Student: The target is the sulfur carrier protein CysO, from the Terrabacteria group.

Its sequence: MPATGSTLAAVIDDLEANHAGLKDRLINDGKLHRFVNVYVNDEDVRFSGGLDTEVADGDSVTILPAVAGG

The starting minibinder: QIERLEAEIAEYRRQKRELILQKMRLNAEMEGHLRAYRRARARGESGAAERRFRANERAYVREFDRLQERSGVVHRASGEARAELRRARRRASQ

Modelled complex:
Amino acid sequence: MPATGSTLAAVIDDLEANHAGLKDRLINDGKLHRFVNVYVNDEDVRFSGGLDTEVADGDSVTILPAVAGG
Amino acid sequence: QIERLEAEIAEYRRQKRELILQKMRLNAEMEGHLRAYRRARARGESGAAERRFRANERAYVREFDRLQERSGVVHRASGEARAELRRARRRASQ
Repeated sequence: MPATGSTLAAVIDDLEANHAGLKDRLINDGKLHRFVNVYVNDEDVRFSGGLDTEVADGDSVTILPAVAGG
Repeated sequence: QIERLEAEIAEYRRQKRELILQKMRLNAEMEGHLRAYRRARARGESGAAERRFRANERAYVREFDRLQERSGVVHRASGEARAELRRARRRASQ
């Protein structure tokens, strides 16, 4: 059980509240779109559990959205 | 030993950042191809424009996959260096 923070999925849900439609651009069928890249502290989340990746306060999150309507 | 491992890990961080930048440039290029395709379609130039776009899309996929493979190599190397650093720090505290 993580001691602090939330998952990337929770972070995206929070961002969706202020950016309607963002979640659909990033997530397809419960997973990140193939050409969407998300990094937590410069680490590709696909190496650390995808949407289940732990994100703590102070972590750096970079999102590269899909091209061509991914 | 610890100092050398810290430098090695810092170098892996630079490599990870460079790969991120390369993916950003690749995405920007592909976005440009998409825009050009959409403009050509709006002008009624769909056949040749679609063929150009599909060729660019294939190249994008190949290069994206190549960068993802490279990212995996750096990820694994960085992980090994971090594990070694943890061991070295534990030895130094004994």

Tutor: Every structure and every effect on binding we discuss is a computer prediction, not a laboratory measurement.

Student: The first round is K16Y, in the binder's first helix. What happens?

Tutor: It gives a poorer predicted binder, so the starting sequence remains the working design. Lys16 lies against the target's Glu43 and forms a salt bridge with it. With tyrosine there, the prediction cannot place the binder reliably. The bulky ring may fit badly, but there are no trustworthy contacts to confirm that.

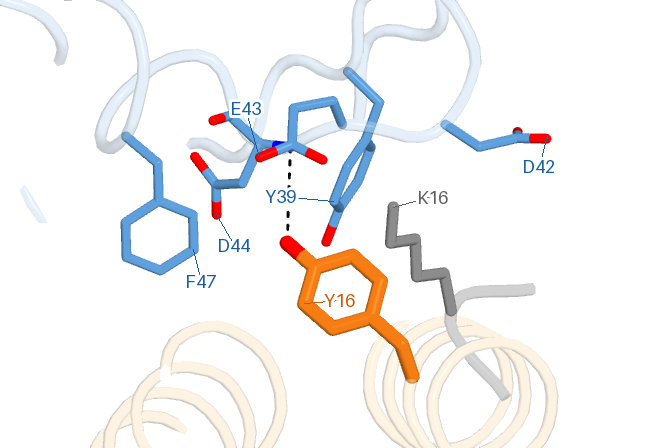
K16Y near target Tyr39, Asp42, Glu43, Asp44 and Phe47, with the old side chain gray, the new one orange and target residues blue. The close-ups each come from a single predicted structure, whose polar contacts are dashed; some don't hold up in repeat predictions, and the text doesn't count them.

Student: What about K16M/N56D/Y60W?

Tutor: That is a better predicted binder, and it becomes the working design. On the second helix, Tyr60 touches only the target's Phe35, while the larger Trp60 also reaches Val67 and Ala68. The binder's Glu57 gains a hydrogen bond to the backbone of target Gly69. Met16 gives up the salt bridge and just grazes target Asp42 and Phe47, and position 56 has no lasting contact before or after. With three simultaneous swaps, we cannot assign the credit.

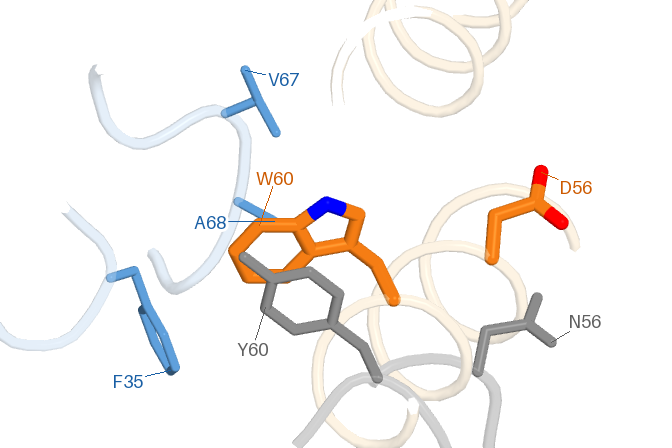
Y60W and N56D, with target Phe35, Val67 and Ala68.

Student: And E57V, on the second helix?

Tutor: The predicted binder is poorer, so Glu57 stays. Glutamate rests against the target's Ala68 and bonds to the Gly69 backbone. Valine is short, cannot make that bond and only brushes Ala68. The binder's Trp60 also loses target Val67, although Lys23 picks up target Leu64. The hold on the target's tail probably loosens overall.

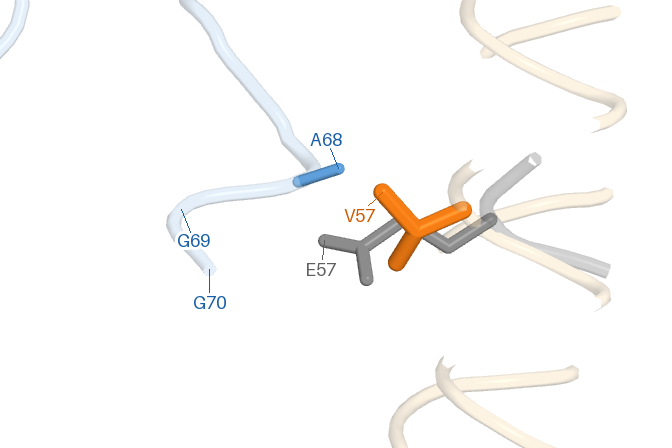
E57V, with target Ala68, Gly69 and Gly70.

Student: Further along that helix, what does S78Y do?

Tutor: It makes a far better predicted binder and is carried forward. Ser78 has no steady contact, whereas tyrosine reaches the target's Glu43, lying against it and hydrogen bonding to it. The first helix gains too: Arg13 bonds to the backbone of target Asn41, Met16 meets Glu43, and Lys23 forms a salt bridge with target Asp44. My inference is that tyrosine helps seat this acidic loop against both helices.

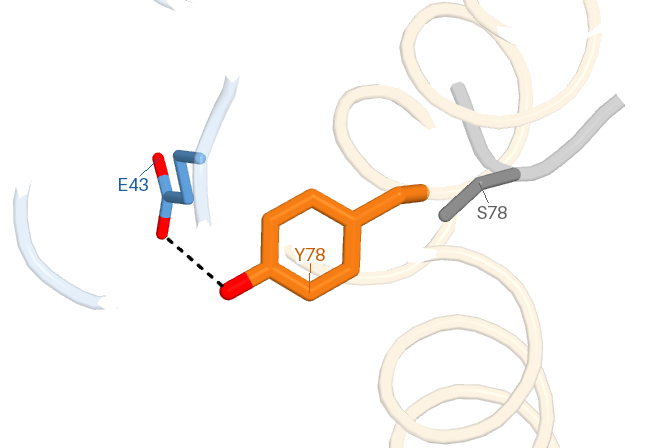
S78Y, with target Glu43.

Student: Suppose position 60 goes back, with W60Y.

Tutor: Predicted binding is about the same, and the working design keeps tryptophan. Tyrosine holds the target's Phe35 but lets go of Val67 and Ala68. The hydrogen bonds from binder Glu57 to target Gly69 and from binder Gln68 to target Asn37 also disappear. So tryptophan's extra reach is dispensable here, and losing the Glu57 bond need not be costly by itself.

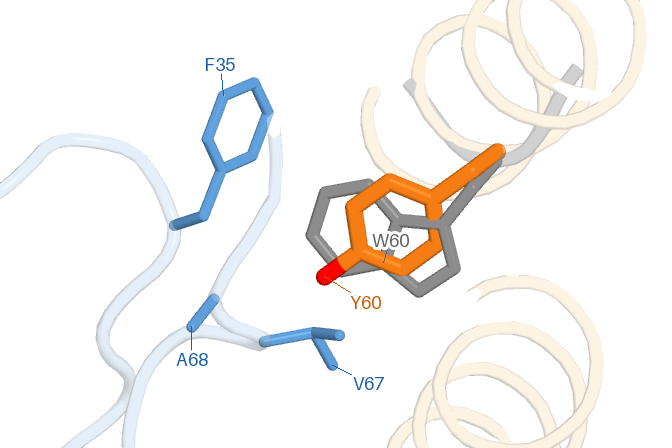
W60Y, with target Phe35, Val67 and Ala68.

Student: How does M24H fare, on the first helix?

Tutor: It is neither a better nor a poorer predicted binder, and Met24 stays. Both side chains lean on Leu64, in one of the target's strands. Histidine is more polar, but its ring seems to cover the leucine adequately.

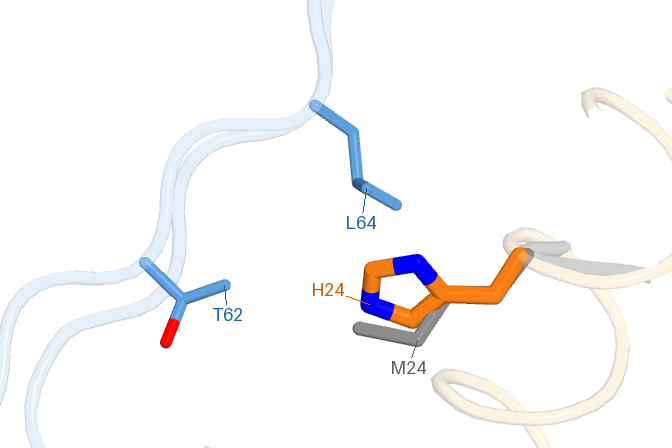
M24H, with target Thr62 and Leu64.

Student: What comes of Y78D?

Tutor: A poorer predicted binder, so Tyr78 is retained. Aspartate replaces the ring and its hydrogen bond with a negative charge near the target's Glu43, which probably repels it. Neighboring target Asp44 also loses its salt bridge with binder Lys23 and its contacts with binder His75.

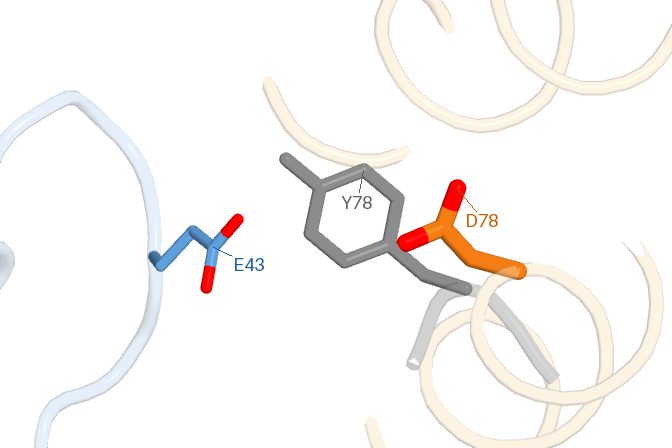
Y78D, with target Glu43.

Student: Next is N27H/E57N/F64K, spread over both helices.

Tutor: This combination is a poorer predicted binder and is dropped. His27 keeps asparagine's contact with target Val67, adding target Leu64 and a bond to the Pro65 backbone. Asn57 loses the bond to target Gly69. The binder's Phe64 lies across target Arg34, Phe35 and Asn37; lysine still touches Phe35 and bonds to its backbone and to Asn37. Elsewhere, binder Gln68 gains target Phe47, but Met24 loses target Leu64 and Trp60 loses target Val67 and Ala68. The new hydrogen bonds may not repay the lost nonpolar contact, though no one swap can be blamed.

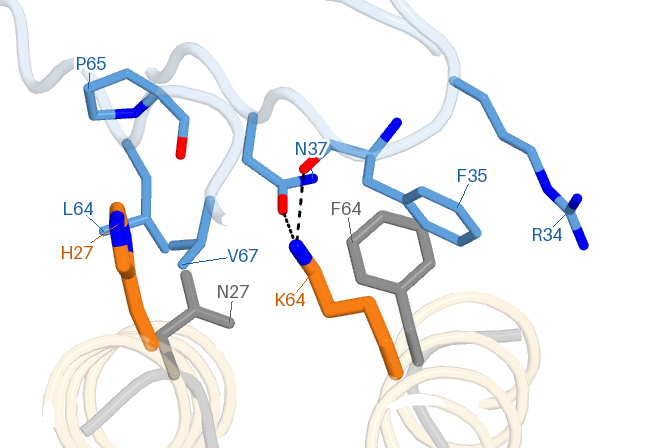
N27H and F64K, with target Arg34, Phe35, Asn37, Leu64, Pro65 and Val67.

Student: Does D65E change anything?

Tutor: Predicted binding holds level, so Asp65 remains. Either acid on the second helix forms a salt bridge with the target's Arg34. That long, flexible arginine can presumably accommodate the extra carbon.

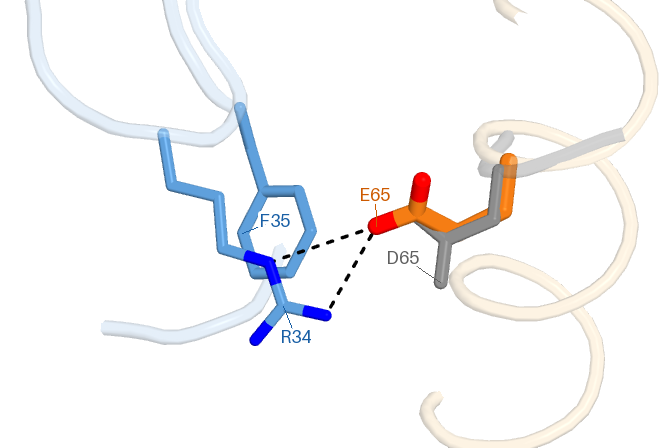
D65E, with target Arg34 and Phe35.

Student: And V61M, one helical turn earlier?

Tutor: It is a comparable predicted binder, and we stay with Val61. Both residues offer a nonpolar surface to the target's Phe35. Methionine also stretches to Gly69, but touching a small residue on the tail apparently adds little.

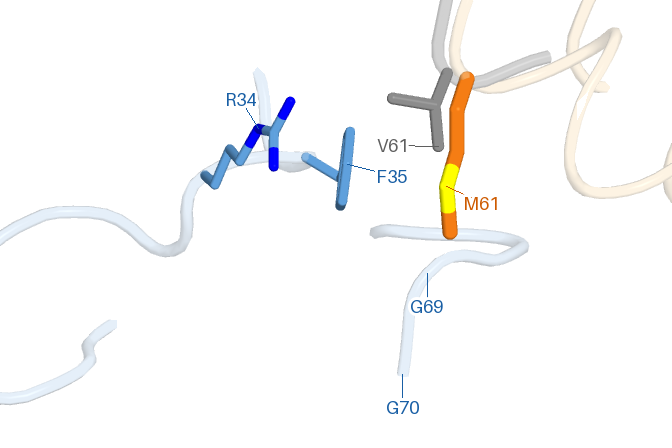
V61M, with target Arg34, Phe35, Gly69 and Gly70.

Student: What about F64L alone?

Tutor: The predicted binder is about as good, and Phe64 stays. Leucine keeps the contact with target Phe35 but lacks the ring's reach to Arg34 and Asn37, while binder Glu57 settles against target Ala68. In this design, a smaller hydrophobic side chain seems sufficient.

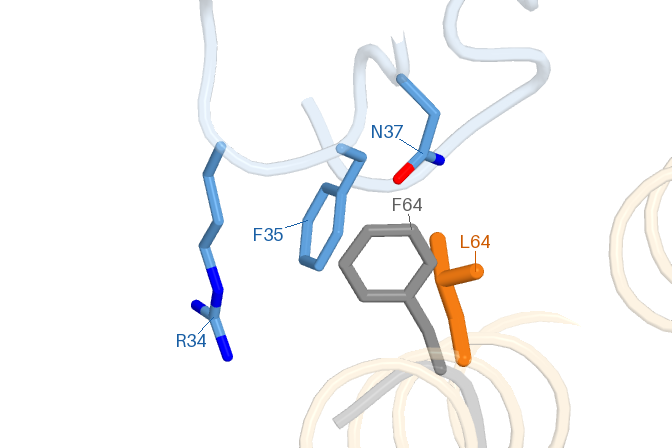
F64L, with target Arg34, Phe35 and Asn37.

Student: Back on the first helix, how does K23Q turn out?

Tutor: We get a better predicted binder, our new working design. Lys23 has a hydrogen bond to target Tyr39 and a salt bridge with Asp44. Glutamine gives up both and rests against the target's Leu64. Binder Glu57 gains target Ala68, and Met16 leaves target Glu43. The contacts don't clearly explain the gain. Perhaps a neutral side chain suits this partly nonpolar surface, since shielding a charge from water can cost more than a salt bridge returns.

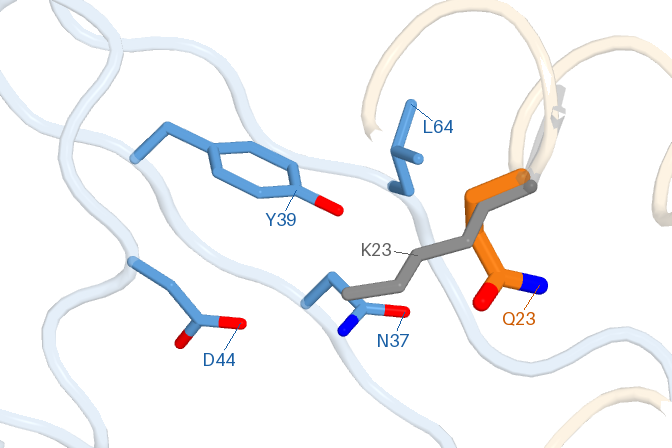
K23Q, with target Asn37, Tyr39, Asp44 and Leu64.

Student: Then I20M, close by?

Tutor: There is no real change in predicted binding, so Ile20 is kept. Isoleucine and methionine both sit against the target's Tyr39 and Asp42. Binder Met16 regains target Glu43, while Phe64 loses target Asn37. Either hydrophobic shape appears to fill this spot.

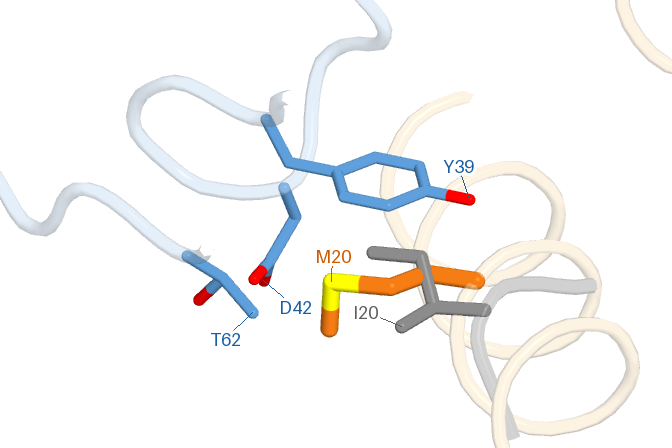
I20M, with target Tyr39, Asp42 and Thr62.

Student: What does F64L do now that the working design has Gln23?

Tutor: This time it is a poorer predicted binder, and Phe64 is retained. Leucine again keeps target Phe35 and loses Asn37, and now the binder's Gln68 also loses its hydrogen bond to Asn37. Giving up both contacts with that strand residue may be the cost, though this is uncertain. A swap tolerated in one design can hurt in a nearly identical one.

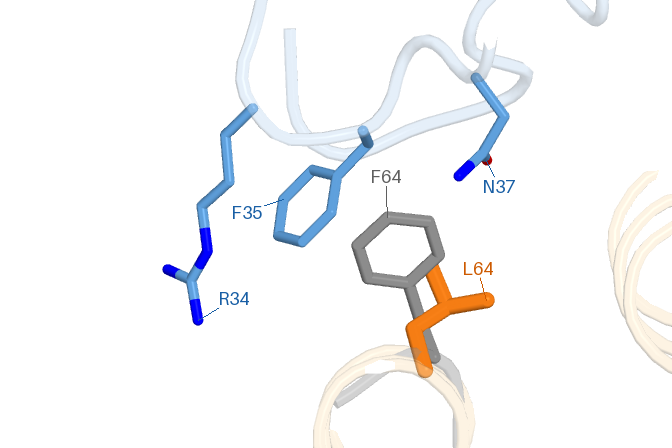
F64L in the Gln23 design, with target Arg34, Phe35 and Asn37.

Student: How about Q68V?

Tutor: It comes out as an equivalent predicted binder, leaving Gln68 in place. Valine trades the hydrogen bond to target Asn37 for contact with target Arg46. Either the new contact compensates or the bond matters little, so that bond alone is an unlikely explanation for the previous round.

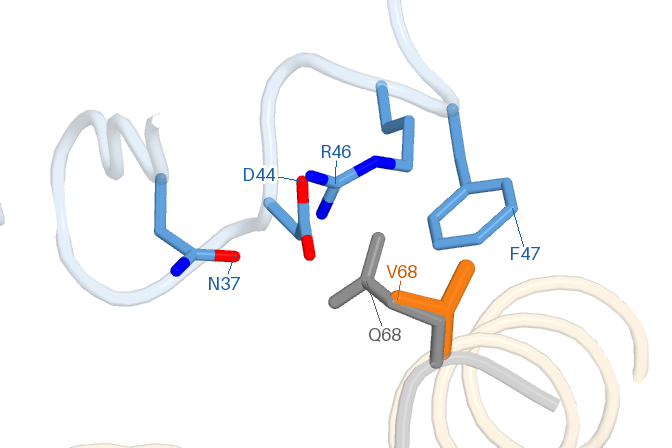
Q68V, with target Asn37, Asp44, Arg46 and Phe47.

Student: And if serine returns, with Y78S?

Tutor: The result is a poorer predicted binder, so tyrosine stays. Serine is too short to keep either the contact or the hydrogen bond with target Glu43. The binder also loses Arg13's salt bridge with Glu43, Ser71's contact with target Phe47 and His75's bond to the target's Asp44 backbone. That fits the idea that Tyr78 supports the contacts around it.

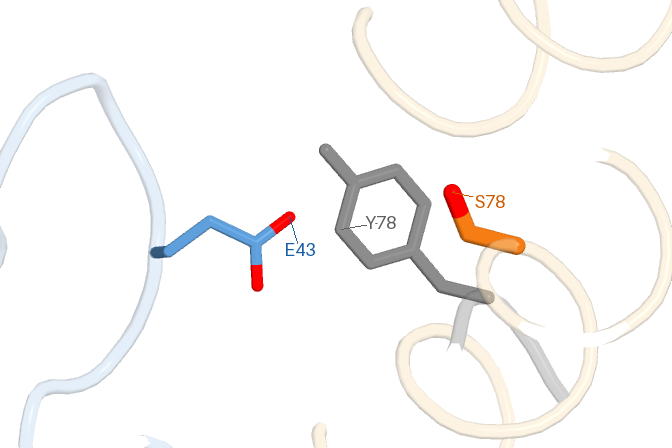
Y78S, with target Glu43.

Student: What about a positive charge there, Y78K?

Tutor: It is a poorer predicted binder as well, and is not kept. Lysine does form a salt bridge with the target's Glu43. However, binder Arg13 loses its own bridge to Glu43 and its bond to the target's Asn41 backbone, and Glu57 slips off target Ala68. Since serine, aspartate and lysine all fall short, the site seems to prefer a broad ring with a hydrogen-bonding tip.

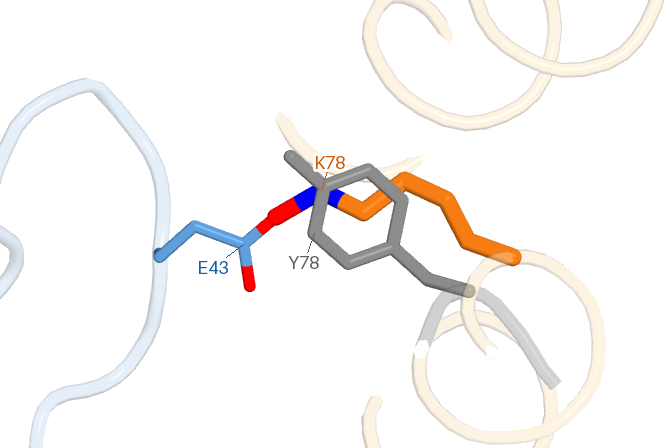
Y78K, with target Glu43.

Student: Which design is best overall?

Tutor: The one carrying K16M/K23Q/N56D/Y60W/S78Y. It is a far better predicted binder than the start, and its interface is modelled with confidence.

Its sequence: QIERLEAEIAEYRRQMRELILQQMRLNAEMEGHLRAYRRARARGESGAAERRFRADERAWVREFDRLQERSGVVHRAYGEARAELRRARRRASQ

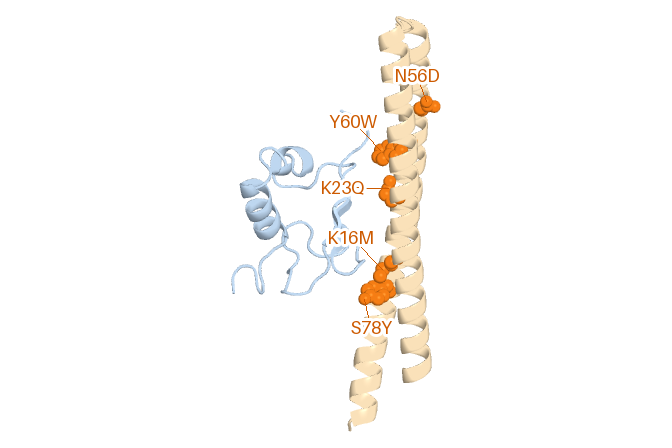
The whole final complex, with the target pale blue, the binder pale orange and side chains that differ from the start as orange spheres.

Student: So what does this target want from a binder?

Tutor: At the target's acidic loop, the predictions favor tyrosine at binder position 78, the clearest single gain. It meets target Glu43 alongside the binder's Arg13 and Arg82, while binder Arg17 touches Asp42 and His75 touches Asp44 and Phe47.

Around target Phe35, they favor hydrophobic binder residues: tryptophan or tyrosine at 60, valine or methionine at 61, and phenylalanine at 64, which also reaches target Asn37. Either acid at 65 pairs with target Arg34.

On the target's strands, they favor isoleucine or methionine at binder position 20 against Tyr39, with neutral glutamine at 23 and methionine or histidine at 24 against Leu64. Along the target's tail, binder Asn27, Met30 and Glu31 surround Val67, and Glu57 reaches Ala68 and Gly69.

They disfavor tyrosine at binder position 16, valine at 57, serine or either charge tried at 78, and leucine at 64 once Gln23 is present. They also caution against chasing salt bridges, since predicted binding improves when Lys23's is removed and worsens when Lys78 supplies one.